Side-chain recognition between a minibinder and methylmalonyl-CoA epimerase

The target was methylmalonyl-CoA epimerase from a Candidatus Aminicenantes bacterium. The site lay across several of its strands and the helices and loops beside them, and was addressed by a 69-residue minibinder.

Target sequence: MKIKKIDHIGIAVENLEASLEYWADKLGLERGESEAIPERGVKVAYLYPEKGPALEFITPWGEESPVRKFLENRGEGVHHLCFKVENLKAVMAELKEKGLSFLQEEPVRGAAGAQVAFIHPRVFNGVLLEFKEKKPKKEVKDKRK

Starting binder sequence: QNIFFDPKHQKKTAKLMQRLMKKYAEKLGIEFDPNDYGKLPDSTIADLLWGAFDEVEKNREEYEKEILQ

All structures and outcomes described here were predicted by computation, and none was measured. Each mutant was compared with the parent sequence, meaning the best design up to that point. Target residues are identified as such, and all others belong to the binder.

Mutant 1. D47Q changed a helix 2 aspartate that lay against target P66 and V67 and hydrogen-bonded to target H79. Predicted affinity went down, and the parent sequence was kept. Glutamine touched the same residues without the hydrogen bond. It was probably a poor compromise, giving up that bond while still holding a polar group against a largely nonpolar patch.

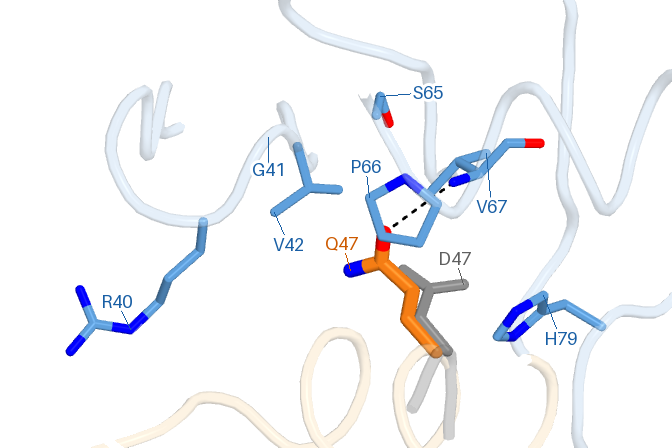
D47Q near target P66, V67 and H79, with the old side chain gray, the new one orange and target residues blue. These views use one predicted model apiece and draw its polar contacts as dashes; the description keeps to bonds found in a majority of the models.

Mutant 2. F5L replaced a loop phenylalanine resting on target H120, R122 and V123. Introduced into the parent sequence, the change tightened predicted binding and was carried forward. Leucine stayed on target H120 and V123, while P7 gained contact with target L100. The smaller hydrophobic group may have let the loop settle more comfortably.

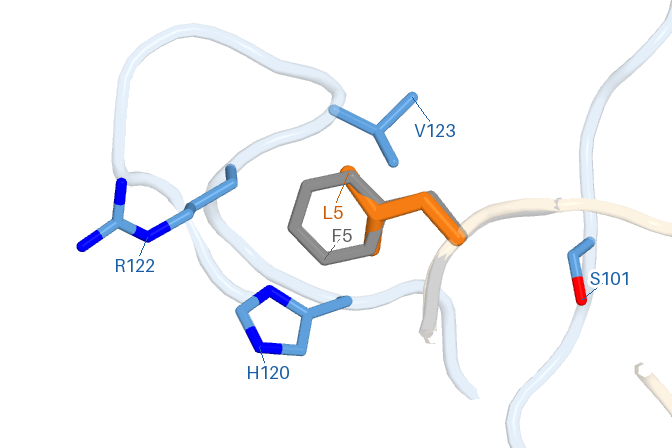
F5L beside target S101, H120, R122 and V123.

Mutant 3. In A14Q/P41Q/A46P/L49V, the original A14 had touched target Q104 and E105, P41 had grazed target I37 and R40, A46 had met target H80, and L49 had lain on target L103, F118 and L128. This combination was expected to bind far worse and was discarded. No reliable bound arrangement emerged. Proline within helix 2 was a plausible cause, since it interrupts helical hydrogen bonding, but no change was tested alone.

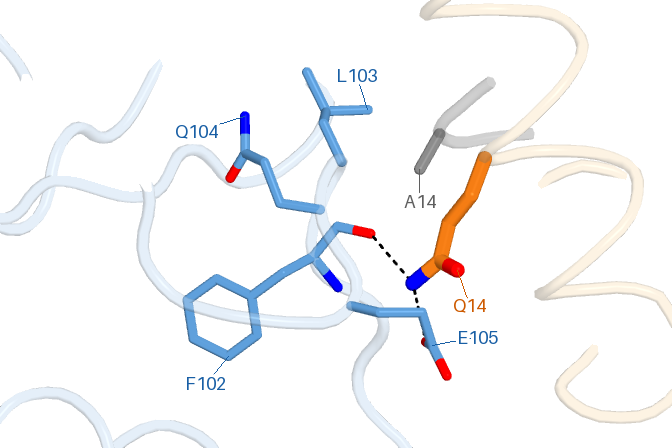
A14Q beside target F102, L103, Q104 and E105.

Mutant 4. D42E lengthened a helix 2 aspartate that contacted target H8 and E130 and formed a salt bridge with target K132. Of the two sequences, the parent was the better predicted binder and was retained. Glutamate kept the bridge but left target H8 and lay near the acidic target D7 as well as E130. Y37 also lost its hydrogen bond to target Q104. The extra length apparently fitted this charged pocket less well.

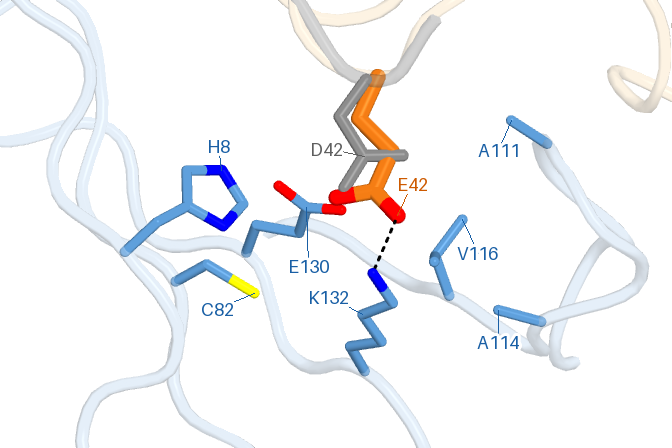
D42E among target H8, V116, E130 and K132.

Mutant 5. G38S added a side chain to a loop glycine whose backbone hydrogen-bonded to that of target R109. Computed affinity rose, and the mutant became the parent sequence. Serine preserved the backbone pairing and also packed against the arginine, while L5 gained a backbone hydrogen bond to target S101. Being less flexible than glycine, serine may also have steadied the loop.

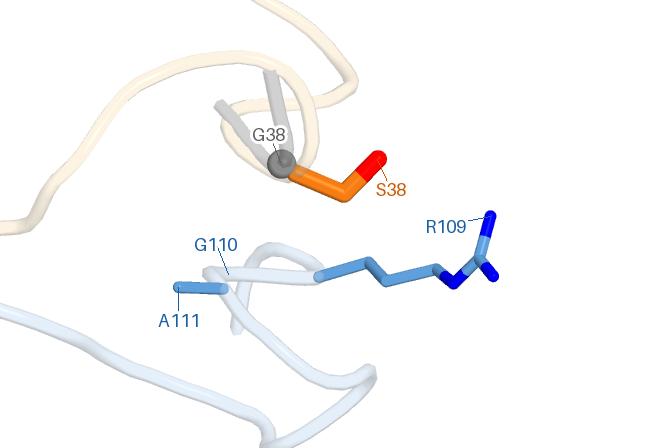
G38S beside target R109, G110 and A111.

Mutant 6. L5S replaced the leucine that now lay on target H120, R122 and V123 and bonded through its backbone to target S101. The change loosened modelled binding and was not kept. Serine retained only the backbone bond. N2 came into contact with target R122, but this apparently did not make up for the lost hydrophobic cover.

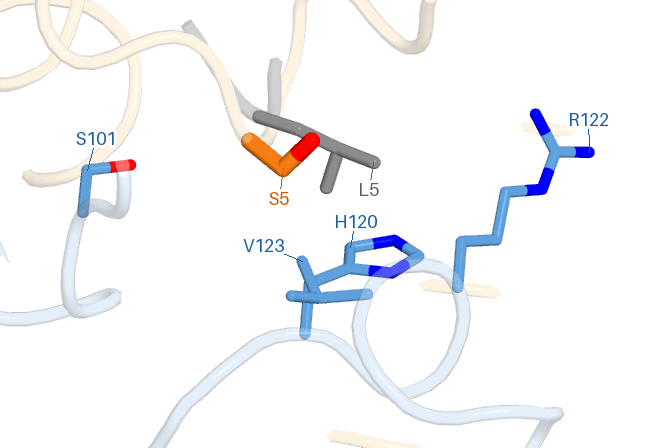
L5S near target S101, H120, R122 and V123.

Mutant 7. In Q10P/L28Y/L40Y/F53I, Q10 had hydrogen-bonded to the backbone of target F102 and Q104. L28 had touched target E64 and P66, L40 target R40, and F53 target L103, H120, P121 and L128. The set was expected to worsen binding, so the parent sequence stood. Both tyrosines kept the earlier contacts, but proline had no lasting partner and isoleucine no longer reached target L103 or L128. Either loss could have contributed.

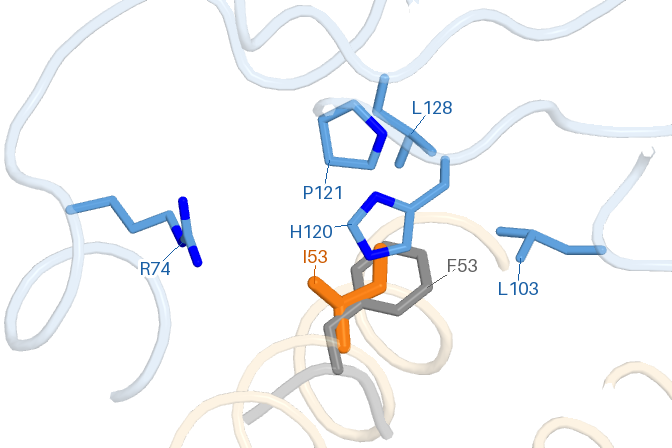
F53I among target L103, H120, P121 and L128.

Mutant 8. Q10S/I30T/K39D/W50M altered Q10 again, along with I30 and K39, which met target R40 by packing and by a backbone hydrogen bond, respectively. W50 had packed among target F70, R74, H79, P121 and L128 and bonded to the backbone of target H79. The parent sequence was by far the better predicted binder and was retained. The mutant could not be placed on the target with confidence. Loss of the large indole ring was a likely factor, though it was not isolated.

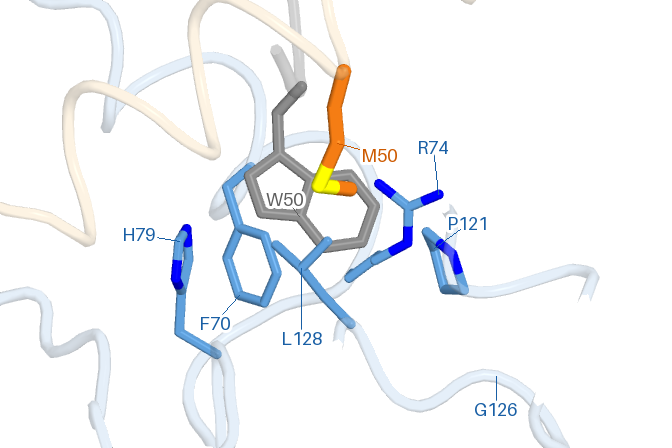
W50M among target F70, R74, H79, P121 and L128.

Mutant 9. D6Y changed a loop aspartate that only brushed target S101. Predicted affinity fell, and the change was dropped. Tyrosine made equally little contact, but its neighbors shifted: F4 moved onto target L103 and H120, while L5 lost its hold on target S101 and H120. The effect was probably indirect, arising from the shape of the loop.

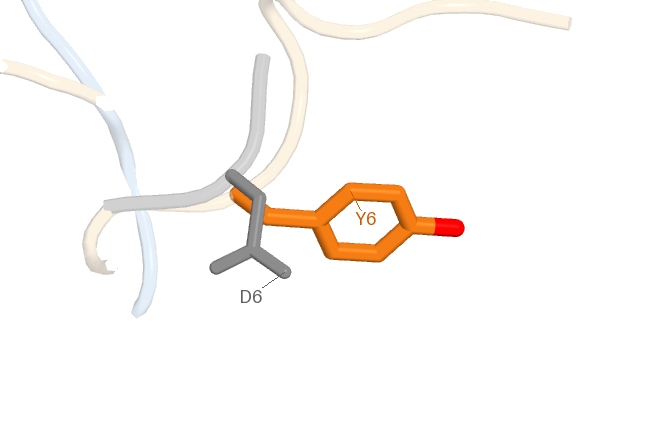
D6Y, with no target residue close enough to be drawn.

Mutant 10. In N2F/L5S/Q10N/P41D, N2 had grazed target R122, L5 had covered target H120, R122 and V123, Q10 had bonded to the backbone of target F102 and Q104, and P41 had rested on target R40. Together the changes tightened predicted binding, and all were carried forward. F2 packed on target H120 and R122, S5 paired its backbone with that of target S101, N10 bonded to target K96 and F102, and D41 formed a salt bridge with target R40. Since L5S alone had been unfavorable, F2 may have taken over the leucine's role, though credit could not be assigned to any one change.

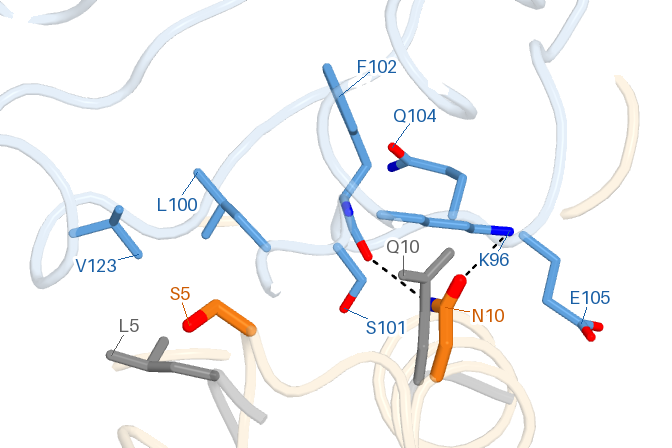
Q10N and L5S near target K96, S101, F102 and V123.

Mutant 11. L49Q placed an amide where a helix 2 leucine had packed on target F118. This change was expected to weaken binding greatly and was rejected. Glutamine touched target L103 and L128 and hydrogen-bonded to target Q104, but it left target F118. The new bond probably could not repay the cost of burying a polar group in hydrophobic surroundings.

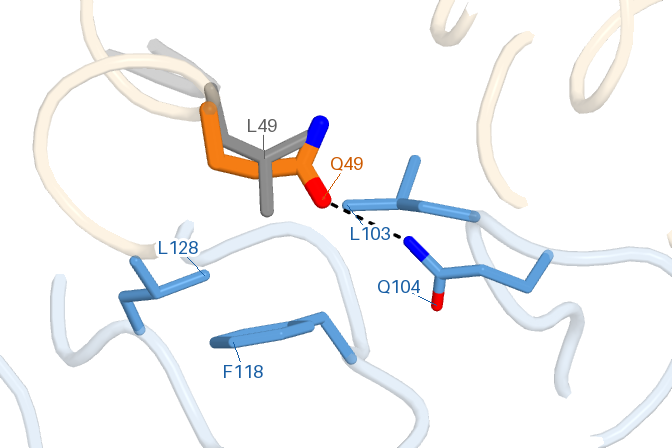
L49Q among target L103, Q104, F118 and L128.

Mutant 12. In Q1L/A46L/D47E/W50Y, Q1 had bonded to the backbone of target G99, A46 had touched target H80, D47 had bonded to target H79, and W50 had filled the pocket beside target F70. Of the two sequences, the parent was predicted to bind much better and was kept. L1 found no stable partner, E47 kept the hydrogen bond, and Y50 no longer reached target P121. L46 spread onto target H79, F118 and L128, possibly crowding the interface, but the individual effects were not separated.

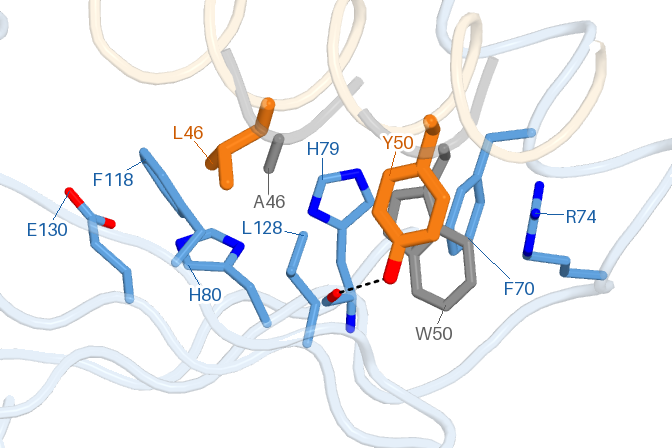
W50Y and A46L among target F70, H79, H80, F118 and L128.

Mutant 13. D47L/R60P replaced the aspartate that touched target P66 and bonded to target H79, together with a helix 3 arginine lying near the like charge of target R122. Computed affinity went up, and the pair entered the parent sequence. Leucine packed on target I58, P66, V67 and H79, proline made no persistent contact, and E57 gained a salt bridge with target R74. Nonpolar packing, which the earlier glutamine was less suited to provide, may have outweighed the lost bond. Relief of charge repulsion could equally have helped.

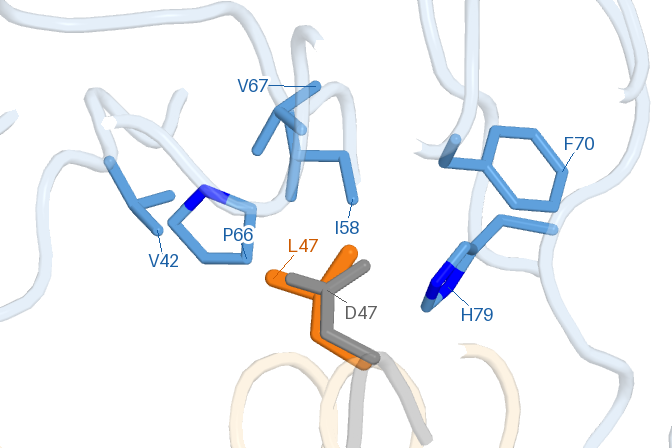
D47L among target I58, P66, V67 and H79.

Mutant 14. W50D changed only the tryptophan seated among target F70, R74, H79, P121 and L128. In the parent sequence, this change sharply loosened predicted binding, and it was discarded. Aspartate hydrogen-bonded to target H79 but supplied none of the packing. A small charged group apparently could not stand in for the broad ring, consistent with both earlier mutants that lacked it.

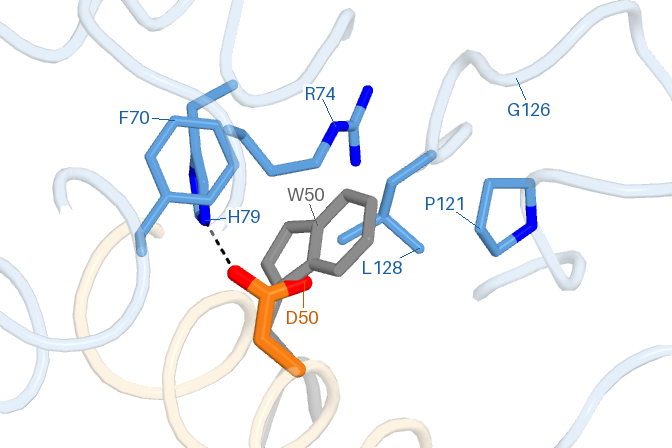
W50D among target F70, R74, H79, P121 and L128.

Mutant 15. L40E put an acid in place of a loop leucine lying against target R40. The change was expected to leave binding about the same, and the parent sequence stood. Glutamate formed a salt bridge with the arginine, but D41 lost its own bridge and K39 its backbone bond to that residue. The interactions seemed to have been traded with no net gain.

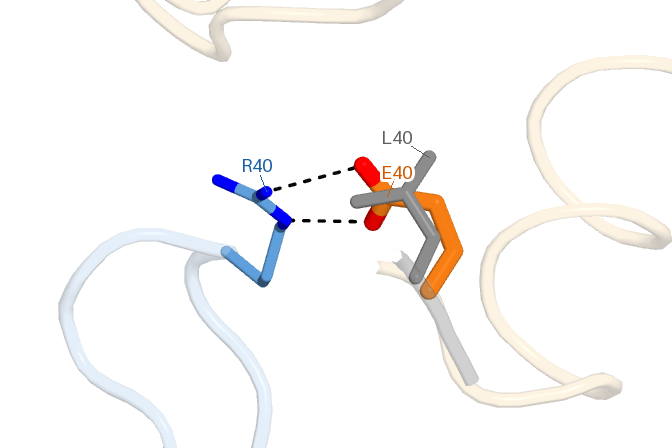
L40E beside target R40.

Mutant 16. I30L exchanged a loop isoleucine, also resting on target R40, for its isomer. Neither sequence was clearly the better predicted binder, so the parent was retained. Leucine made the same contact, suggesting that side-chain branching mattered little here.

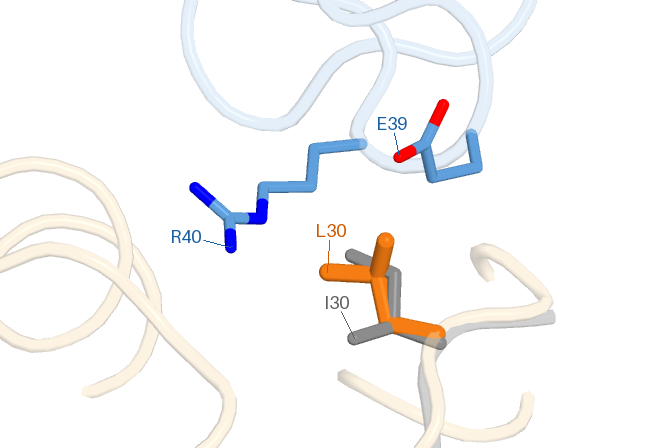
I30L beside target E39 and R40.

Mutant 17. S5A removed the hydroxyl from the serine whose backbone paired with target S101. Predicted affinity stayed level, and the change was not adopted. Alanine maintained the same hydrogen bonding. With F2 present, this position apparently worked mainly through its backbone.

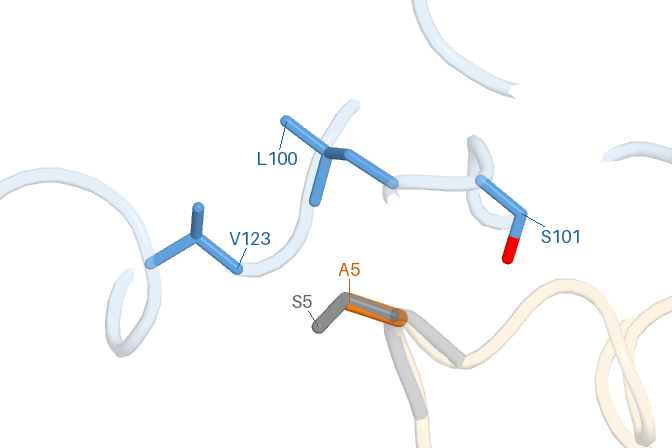
S5A near target L100, S101 and V123.

Mutant 18. In D36Y/Y37D/S43N/L47Y, D36 had formed a salt bridge with target R109, and Y37 had packed on target V108 and paired with the backbone of target R109. S43 had bonded to target E56, and L47 had covered the patch around target V67. The combination loosened modelled binding and was dropped. N43 added hydrogen bonds to target H8 and H80, and Y47 extended to target V42. However, the salt bridge and the backbone pairing of positions 37 and 38 with target R109 disappeared, which may have outweighed those gains.

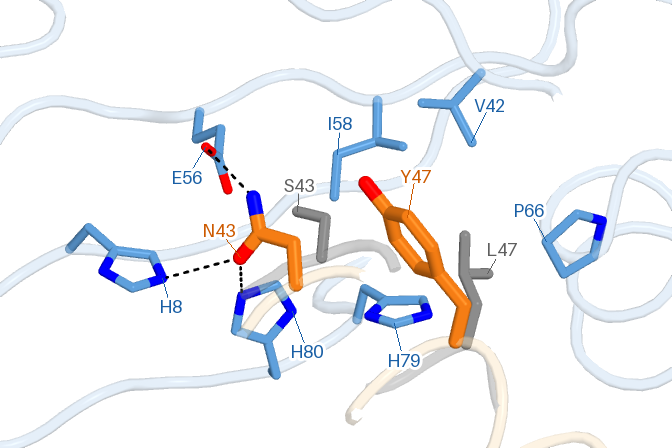
L47Y and S43N among target H8, V42, E56, I58 and H80.

Mutant 19. S5L/N10Q/S38G/L47D restored earlier residues where S5 had bonded to target S101, N10 had bonded to target F102, S38 had packed on target R109, and L47 had lain on target I58, P66, V67 and H79. The set was expected to bind far worse, and the parent sequence remained. L5 regained target H120 and V123 but lost the backbone pairing, while Q10 still bonded to target F102. G38 no longer packed on target R109, and D47 traded most of the packing for a hydrogen bond. These losses probably added up.

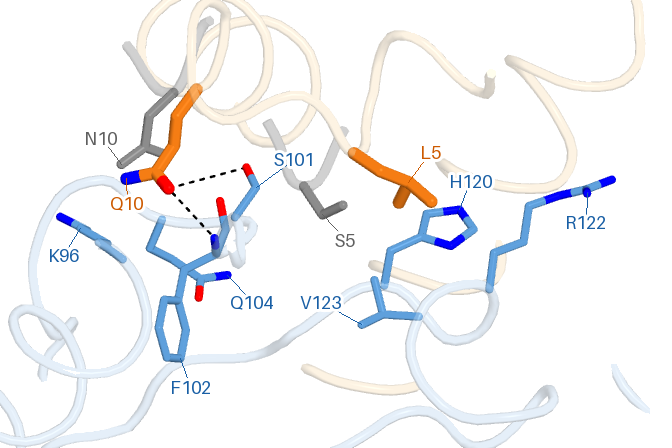
N10Q and S5L near target S101, F102, H120 and V123.

The best design was therefore mutant 13, which was predicted to bind far better than the start and had a confidently modelled interface. It differed from the start by N2F/F5S/Q10N/G38S/P41D/D47L/R60P.

Final binder sequence: QFIFSDPKHNKKTAKLMQRLMKKYAEKLGIEFDPNDYSKLDDSTIALLLWGAFDEVEKNPEEYEKEILQ

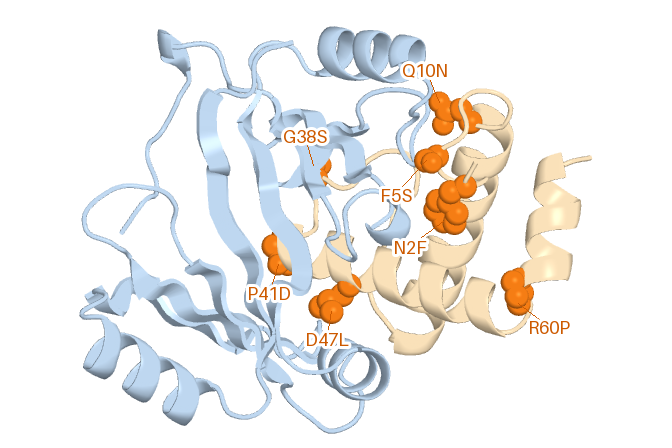
The whole final complex, with the target pale blue, the binder pale orange and the side chains that differ from the start shown as orange spheres.

The predictions favored a hydrophobic face on helix 2, with tryptophan at position 50 beside target F70 and P121, and leucine at 49 on target F118. Phenylalanine at 53 and leucine at 47 completed that face, although both were judged only alongside other changes. Around it, the preferred design had a short acid at 42 facing target K132, one acid near target R40, and a loop at positions 36 to 38 holding target R109, with serine favored over glycine at 38. The N-terminal loop did best with hydrophobic cover for target H120, from position 5 or position 2, and a backbone bond to target S101.

The predictions disfavored polar replacements at 49 and 50, glutamine at 47, a longer acid at 42 and tyrosine at 6. Combinations that put proline in helix 2 or broke the pairing with target R109 also fared poorly. A new hydrogen bond or salt bridge brought no predicted benefit when it merely displaced another or came at the expense of the central hydrophobic packing.